Changing an antibody Fv against NirD

Our target was NirD, the nitrite reductase small subunit from an Acidobacteriota bacterium: MRWVRVAAADEVPDGRGRAFSAGDLRIALFRDGDTWHAIDESCPHEGTSLAAGVLHEGRVICPLHAWVFDVRTGQCPRGTHEGVRVYATRCEDGWVEVQTP

We started from this Fv, numbered sequentially along each chain: VH: EVQLVESGGGVVQPGRSLRLSCAASGFTVDDYNMHWVRQAPGKGPEWVAVIIRFTSYTHSADSVKGRFTISRDNSFNTLYLQMNSLGPEDTAVYYCAREREPTPSSKSPTGFEFWGQGTLVTVSS VL: QSVLTQPPSVSGAPGQRVTISCTGSSSNIGAGLSVHWYQQLPGRAPKLLIFDNNKRPSGVPDRFSGSKSGTSASLAITGLQTEDEAYYYCQSALKGSFSRVFGGGTKVTVL

Computed backbone of the complex, before any changes:
């Protein structure tokens, strides 16, 4: 487990997501005020980027399928579809870092 | 038995407001993406707005953005459409509709499986 | 006007085959978004006829079928019957958006 610098703290607009590389991983990084959430960029369905999704009240919403993921667990509320991996985040010295395996 | 019943339509003057209701039974509205779709006389349906299941997130068509607001009251199992600044172009039958639940293998939004009977809104001076 | 383009009308005699086209773009059907079809009888709400390009809900006869290719989709009605006289609408979604889009509709007339 290691911390990888992925973005400047101001690169992601509040309530929005952007895709970044964290080592060999592609992640979607979302901002919620002073809190950050990192999940897998790929929706469980091929060719879909979750970085284009919307963060709303602790949930990421995939526009392609309207799949919903809890940002803390990566799981669908009520377990109706496959979840995504969640990665720990921290903000240090104006940079957002993501913990990778 | 799934049912959707719209109400609140009527004749209003341009510039006025109206609130539509959609009473749902046989399912929990929070569990599904719920939509408003309208159909002007002699025309095809036009999608109006969605409220996303499990959330309060909404999205509206450009033609009504800033004027219409979709909402949901889970305690009454009811969907709403608040319509402000109505004009003649808003004259239509308004339907509420339930989107099919996606399967684990779904790769696209699916169709609208259940529709109400509709409620007519006429904007006339 | 409509995001998806349909012919305004098609007609056929009882027992014949008719097809209804639905033409989209790279922003919807061409992006891999599924197409759904609705039948609307006069004075009634639309009814889901075909979903996810080619699947029939329970109770829809197998003489209704759908297909999708490239930026277009098609609804076929074989063994045309007088009760099939109705309006038919296609529907899809926009890529990267929560918006849904409809065709302008096709009136099927049974001669």
């Amino acid at each position: 487990m290691r911390w990888v610098r992925v973005a400047a703290a101001d690169e992601v607009p509040d309530g929005r997501g952007r895709a970044f590389s964290a080592g060999d991983l592609r992640i979607a990084l979302f901002r919620d005020g002073d809190t950050w959430h990192a999940i897998d960029e790929s929706c469980p369905h091929e060719g879909t980027s979750l970085a284009a999704g919307v963060l709303h009240e602790g949930r990421v919403i995939c526009p392609l399928h309207a799949w919903v993921f809890d940002v803390r667990t990566g799981q669908c509320p009520r377990g109706t579809h496959e979840g995504v991996r969640v990665y720990a985040t921290r903000c240090e010295d104006g940079w957002v870092e993501v913990q990778t395996p | 038995e799934v049912q959707l019943v719209e109400s609140g339509g009527g004749v209003v003057q341009p510039g006025r407001s109206l609130r539509l209701s959609c009473a749902a039974s046989g399912f929990t509205v929070d569990d599904y993406n719920m939509h408003w779709v309208r159909q002007a006389p002699g025309k095809g349906p036009e999608w109006v707005a969605v409220i996303i299941r499990f959330t309060s997130y909404t999205h509206s068509a450009d033609s009504v953005k800033g004027r219409f607001t979709i909402s949901r009251d889970n305690s009454f199992n009811t969907l709403y459409l608040q319509m402000n600044s109505l004009g003649p172009e808003d004259t239509a039958v308004y339907y509420c509709a339930r989107e099919r639940e996606p399967t684990p293998s779904s790769k696209s939004p699916t169709g609208f499986e259940f529709w109400g009977q509709g409620t007519l809104v006429t904007v006339s001076s | 006007q409509s995001v998806l383009t349909q012919p305004p009308s098609v007609s056929g005699a009882p027992g014949q085959r008719v097809t209804i086209s639905c033409t989209g773009s790279s922003s919807n059907i061409g992006a891999g978004l599924s197409v759904h079809w609705y039948q609307q009888l006069p004075g009634r709400a639309p009814k889901l006829l075909i979903f996810d390009n080619n699947k029939r809900p329970s109770g829809v006869p197998d003489r209704f079928s759908g297909s999708k290719s490239g930026t277009s989709a098609s609804l076929a009605i074989t063994g045309l019957q007088t009760e099939d006289e109705a309006y038919y609408y296609c529907q899809s979604a926009l890529k990267g958006s929560f918006s849904r889009v409809f065709g302008g509709g096709t009136k099927v007339t049974v001669l």

Every structure and every shift in binding was predicted by computation, and none was confirmed by measurement.

The first mutant combined H:Y57F in the heavy chain with L:S97I in the light chain. H:Y57 lay against V54, H56 and I61 (target residues take no prefix), while L:S97 grazed P63. The predicted binding outlook was neutral, so the starting design remained the current lead. Phenylalanine kept the tyrosine's partners, which suggested that the hydroxyl was dispensable.

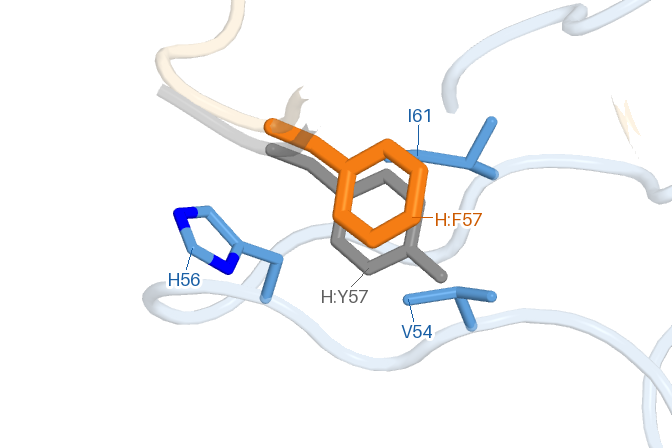
H:Y57F beside V54, H56 and I61, with the old side chain gray, the new one orange and target residues blue. Here and below, any dashes link polar atoms that lie close in one sampled model; a bond that most other predictions lack is treated as absent in the text.

Next came H:I52K and H:P104G. The isoleucine rested on I61, and the proline brushed H45 and W67. With these changes, predicted affinity fell sharply. No reliable complex emerged, so we could only infer a cause: a charge on a hydrophobic patch, a floppier loop, or both.

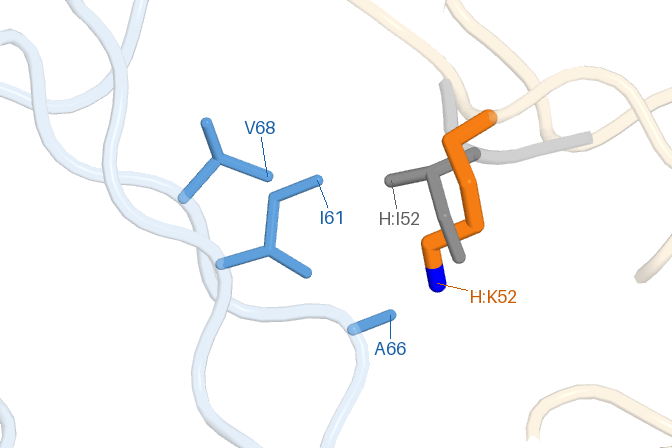
H:I52K with I61, A66 and V68.

H:S56G and H:S108T replaced a serine hydrogen-bonded to H56 and E57 and another lightly touching L64 and H65. The computed outcome was a loss of binding. The model could not place this mutant with confidence. Glycine lacks the bonding hydroxyl and threonine adds a branch, and either might have hurt.

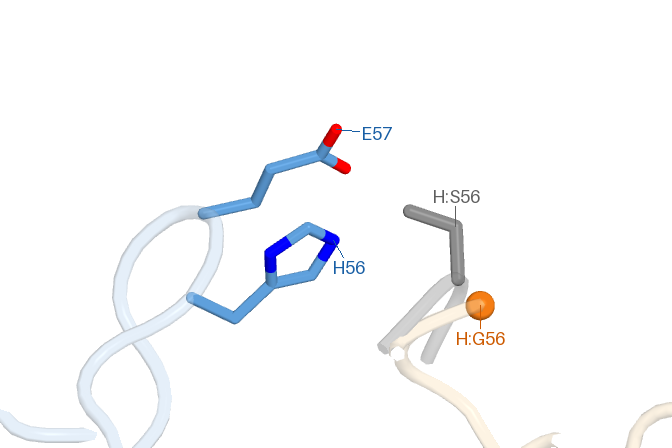
H:S56G with H56 and E57.

H:F54Y, H:S56D and H:S105E came together. H:F54 had a backbone hydrogen bond to R59 and lay against V68, C76, P77 and R78; H:S56 bonded to H56 and E57; H:S105 had no steady partner. Checked in silico, this looked like a wash. The tyrosine gained a hydrogen bond to T80 but left P77, while the aspartate kept H56 but brought negative charge near E57. Gains and costs may have cancelled.

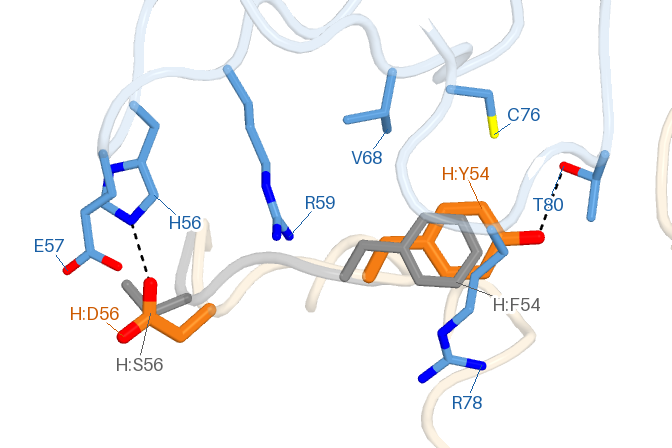
H:F54Y and H:S56D among H56, E57, R59, V68, R78 and T80.

H:I52V, H:S56R and L:F98Y altered the isoleucine on I61, the serine at H56 and E57, and a ring lying across V54, I61, C62 and P63. This mutant was predicted to grip about as firmly as the current lead. Valine still reached I61, arginine formed a salt bridge with E57, and tyrosine kept much of the packing while bonding to the I61 backbone. Each seemed a fair substitute.

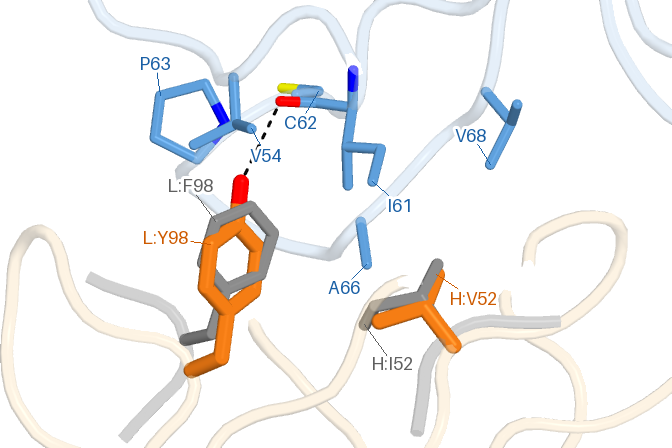
L:F98Y and H:I52V near V54, I61, P63 and A66.

H:R53W and L:G96L changed residues that only skimmed the target, the arginine at A66, V68, T80 and H81, the glycine at P63. The predicted outlook was positive, and this mutant became the current lead. Tryptophan packed against V68 and hydrogen-bonded to the A66 backbone, while leucine reached A52. Elsewhere, H:T103 and H:P104 gained backbone bonds to H45, although H:F54 lost its bond to R59 and its V68 contact. The hydrophobic side chains probably filled unused space, but we could not divide the credit.

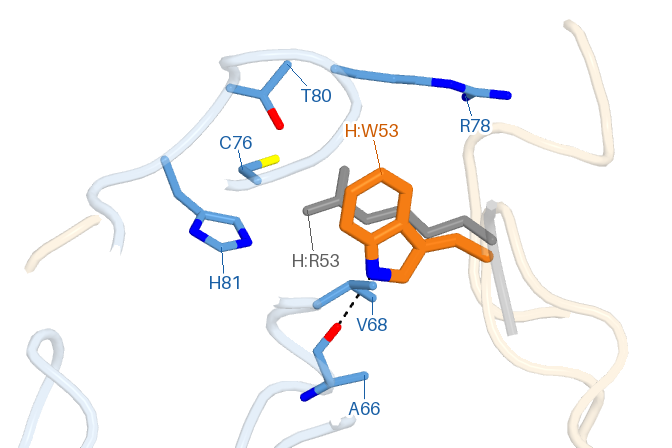
H:R53W among A66, V68, C76, R78, T80 and H81.

Then came L:L96Q and L:F98D, replacing that leucine on A52 and the ring on V54, I61, C62, P63 and A66. With this pair, modelled affinity dropped steeply. There was no trustworthy pose to inspect, but polar and charged groups would be expected to suit this largely nonpolar surface poorly.

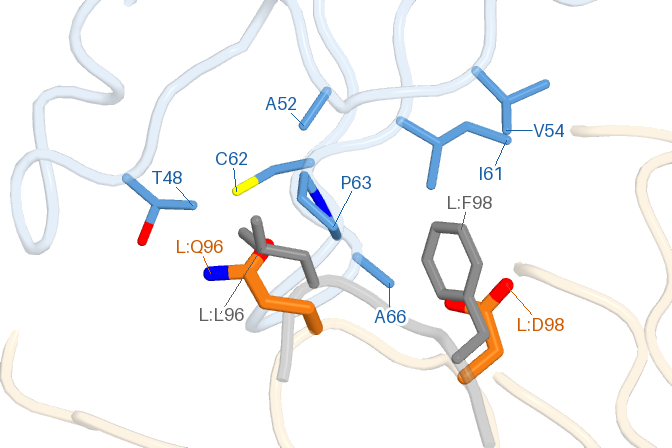
L:F98D and L:L96Q near A52, V54, I61, P63 and A66.

L:F98I changed the same ring, alongside H:K107N at a lysine salt-bridged to E46. The predicted outcome was weaker binding. Asparagine still touched E46 without the charge pairing, isoleucine merely grazed P63, and H:P102 lost H65. Being hydrophobic was perhaps not enough at L:98, though the missing salt bridge could also have explained the result.

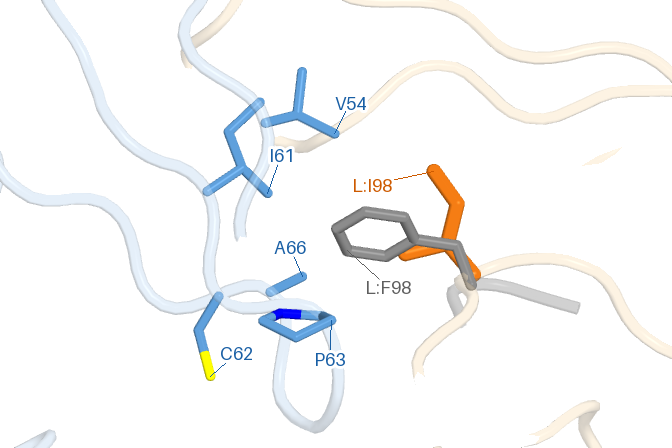
L:F98I with V54, I61, C62, P63 and A66.

H:D31E and H:Y57R replaced an aspartate paired with R78 and the tyrosine on V54, H56 and I61. In silico, this looked like a major downgrade. The model found no convincing complex. Because glutamate preserved the negative charge, the likelier cause was exchanging an aromatic ring for a charged side chain.

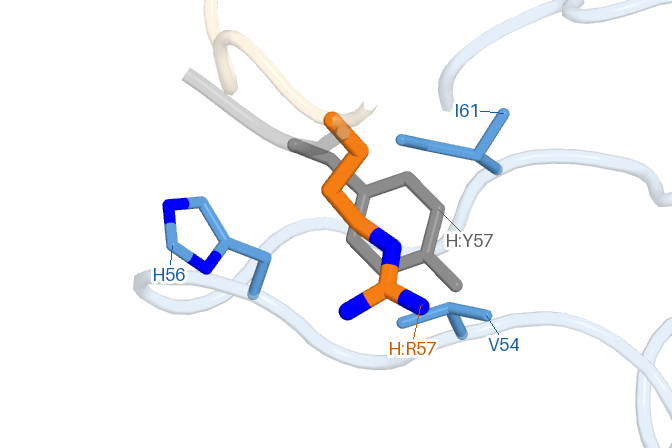
H:Y57R with V54, H56 and I61.

H:F54S and H:Y57D changed the ring on R59, P77 and R78 and the ring on V54, H56 and I61. They yielded a binder predicted to hold far less firmly than the current lead. Its placement was uncertain, but a small serine and a charged aspartate presumably could not replace the aromatic packing.

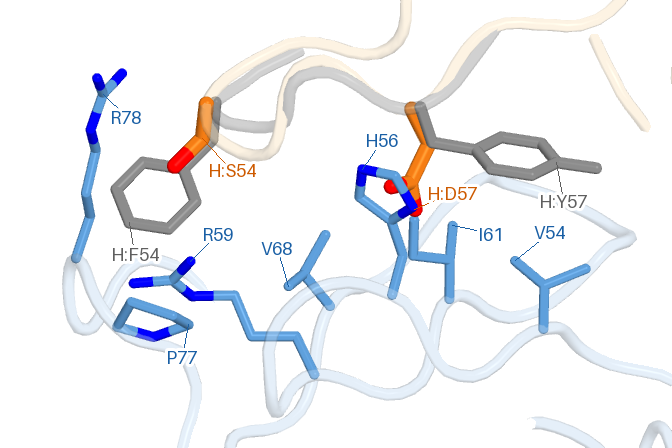
H:F54S and H:Y57D laid onto the earlier design's pose, near V54, H56, R59, I61, P77 and R78.

H:D31Y and H:S108G involved the aspartate salt-bridged to R78 and a serine whose backbone bonded to H65. The computed outlook was neutral, and the current lead stayed. Tyrosine made a backbone bond to R78 in place of the salt bridge, and glycine kept the bond to H65. Backbone bonds need no particular side chain, which may explain the tolerance.

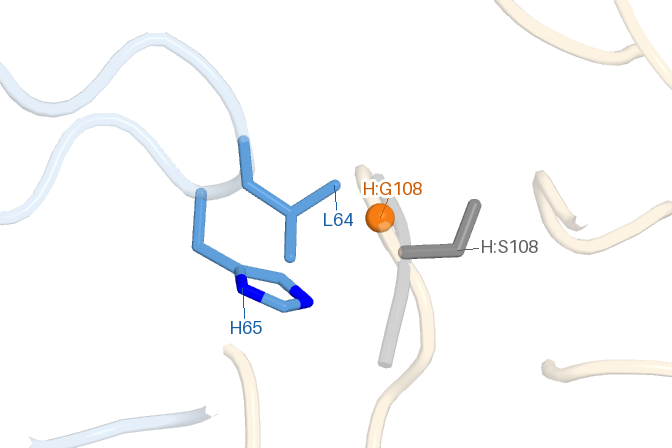
H:S108G with L64 and H65.

The next mutant carried H:F54Y, H:P102E and L:K95Y. The phenylalanine lay on R59, P77 and R78, the proline lay on H65, and the lysine had no lasting contact. With these changes, predicted affinity rose, and all three entered the current lead. H:E102 hydrogen-bonded to W67 and H81, packed against W67 and formed a salt bridge with R78. H:P104 also settled against W67 and H81, and L:L96 against P63. Since H:Y54 gained no partner and L:Y95 still had none, the glutamate seemed the likeliest contributor, though it was never tested alone.

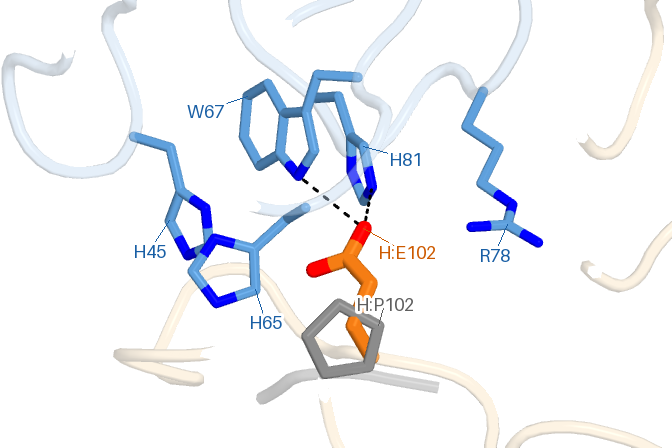
H:P102E among H45, H65, W67, R78 and H81.

H:N33L and L:L94I followed. The asparagine only just reached A66, and the light-chain leucine made no steady contact. The predicted outcome was a gain in binding, and both changes joined the current lead. H:L33 packed against A66, while L:I94 remained unengaged. H:W53 shifted its packing from V68, C76 and P77 to A66 and H81, and H:Y54 made a backbone bond to R59. A snugger nonpolar fit around A66 was a plausible reason.

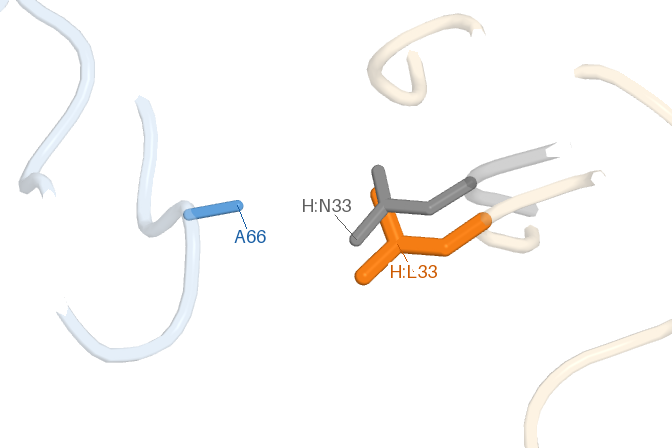
H:N33L beside A66.

H:P109S and L:S97L changed a proline skimming L64 and H65 and a serine skimming P63. Checked computationally, the pair made no real difference and was not kept. The new serine only brushed H65 and the leucine only brushed P63, so both positions seemed peripheral.

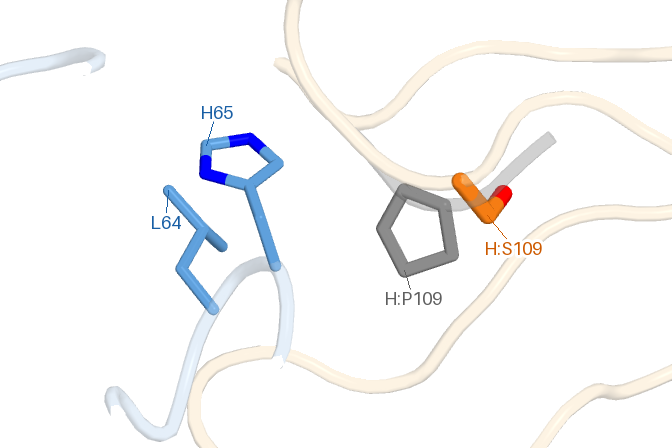
H:P109S with L64 and H65.

H:W53R and H:Y54F restored two starting residues. The tryptophan bonded to the A66 backbone and lay against A66, R78 and H81; the tyrosine packed against P77 and R78 and bonded to R59 and R78. The resulting binder was predicted to grip far less firmly. Arginine bonded to the H65 and A66 backbones without the tryptophan's packing. Phenylalanine still packed but lost the bond to R78, whose salt bridging moved from H:E101 to H:D30 and H:D31. Losing the tryptophan's broad ring probably mattered most.

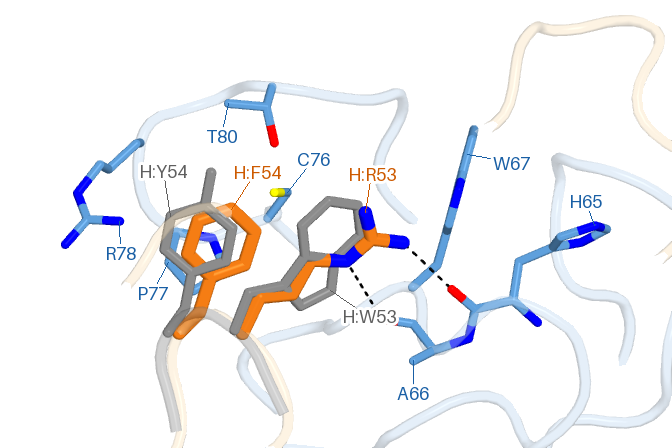
H:Y54F and H:W53R near H65, A66, C76, P77 and R78.

H:I52F and H:E101W replaced the isoleucine on I61 and A66 and the glutamate paired with R78. The predicted outlook was strongly negative. Phenylalanine kept the same partners, but H:W101 hardly reached H65 and A66, and H:W53 lost its packing on A66 and R78. Again R78 paired with H:D30 and H:D31. The lost glutamate, crowding by larger rings, or both could have been responsible.

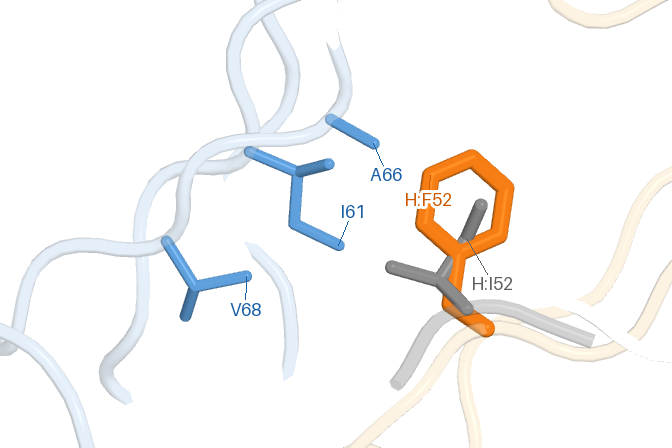
H:I52F with I61, A66 and V68.

H:E102I, H:S106R and L:F98R changed the glutamate bonded to W67 and H81, a serine grazing H45, E46 and H65, and the ring on I61, C62, P63 and A66. With these, computed affinity fell. Isoleucine packed against H45 and H65 and made a backbone bond to W67, but lost H81. H:R106 found no stable partner, and L:R98 bonded to the P63 and L64 backbones while packing only against A66. The new contacts apparently did not repay those lost.

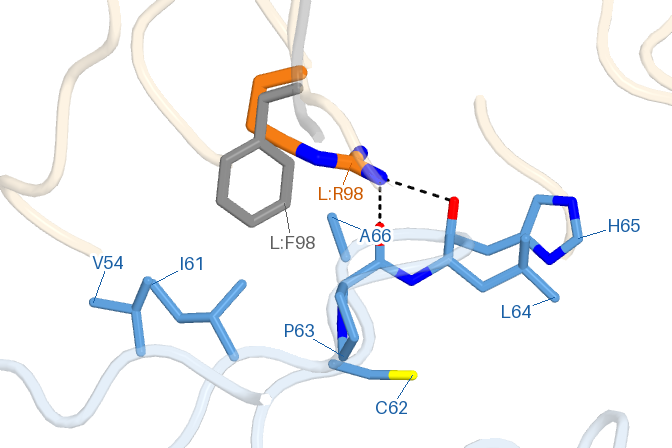
L:F98R near I61, C62, P63, L64 and A66.

H:D31K and H:S108T altered residues with backbone bonds to R78 and H65, respectively. The modelled outcome was a loss of binding. Both new residues still bonded to those partners, so the contacts did not explain it. Lysine near R78 might have been repelled, and H:S108T had also appeared in an earlier mutant predicted to be weaker, but neither change was isolated.

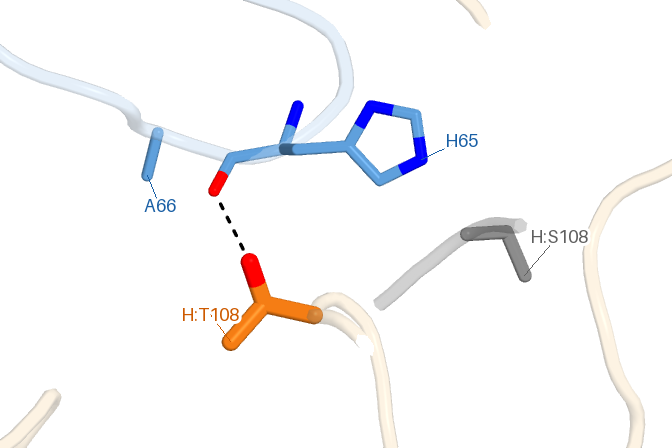
H:S108T with H65 and A66, the old binder laid onto the new pose.

The best design overall carried H:N33L, H:R53W, H:F54Y, H:P102E, L:L94I, L:K95Y and L:G96L. Its interface was modelled with confidence, and it was predicted to bind far better than the start: VH: EVQLVESGGGVVQPGRSLRLSCAASGFTVDDYLMHWVRQAPGKGPEWVAVIIWYTSYTHSADSVKGRFTISRDNSFNTLYLQMNSLGPEDTAVYYCAREREETPSSKSPTGFEFWGQGTLVTVSS VL: QSVLTQPPSVSGAPGQRVTISCTGSSSNIGAGLSVHWYQQLPGRAPKLLIFDNNKRPSGVPDRFSGSKSGTSASLAITGLQTEDEAYYYCQSAIYLSFSRVFGGGTKVTVL

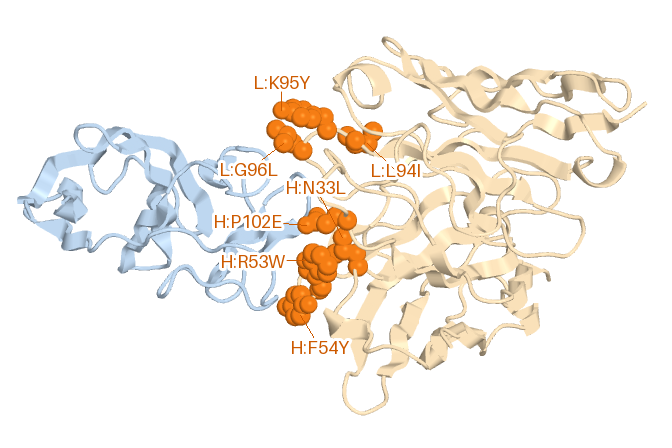
The whole final complex, with the target pale blue, the binder pale orange and side chains that differ from the start as orange spheres.

So what did NirD want from a binder? The predictions favored nonpolar cover over V54, I61, P63 and A66, with aromatic rings at H:57 and L:98, isoleucine or valine at H:52, and leucines at H:33 and L:96. They favored tryptophan at H:53, which offered both packing and a hydrogen bond, and another ring at H:54 against P77 and R78.

Around that core they favored matched polar partners: glutamate at H:101 for R78 and at H:102 for W67 and H81, lysine at H:107 for E46, and a side chain at H:56 able to engage H56 or E57. They disfavored mutants that put charge at H:52, H:53, H:57 or L:98, stripped away the aromatic rings, added bulk at H:52 and H:101, or placed threonine at H:108. Because the changes always came in groups, each of these preferences remained an inference.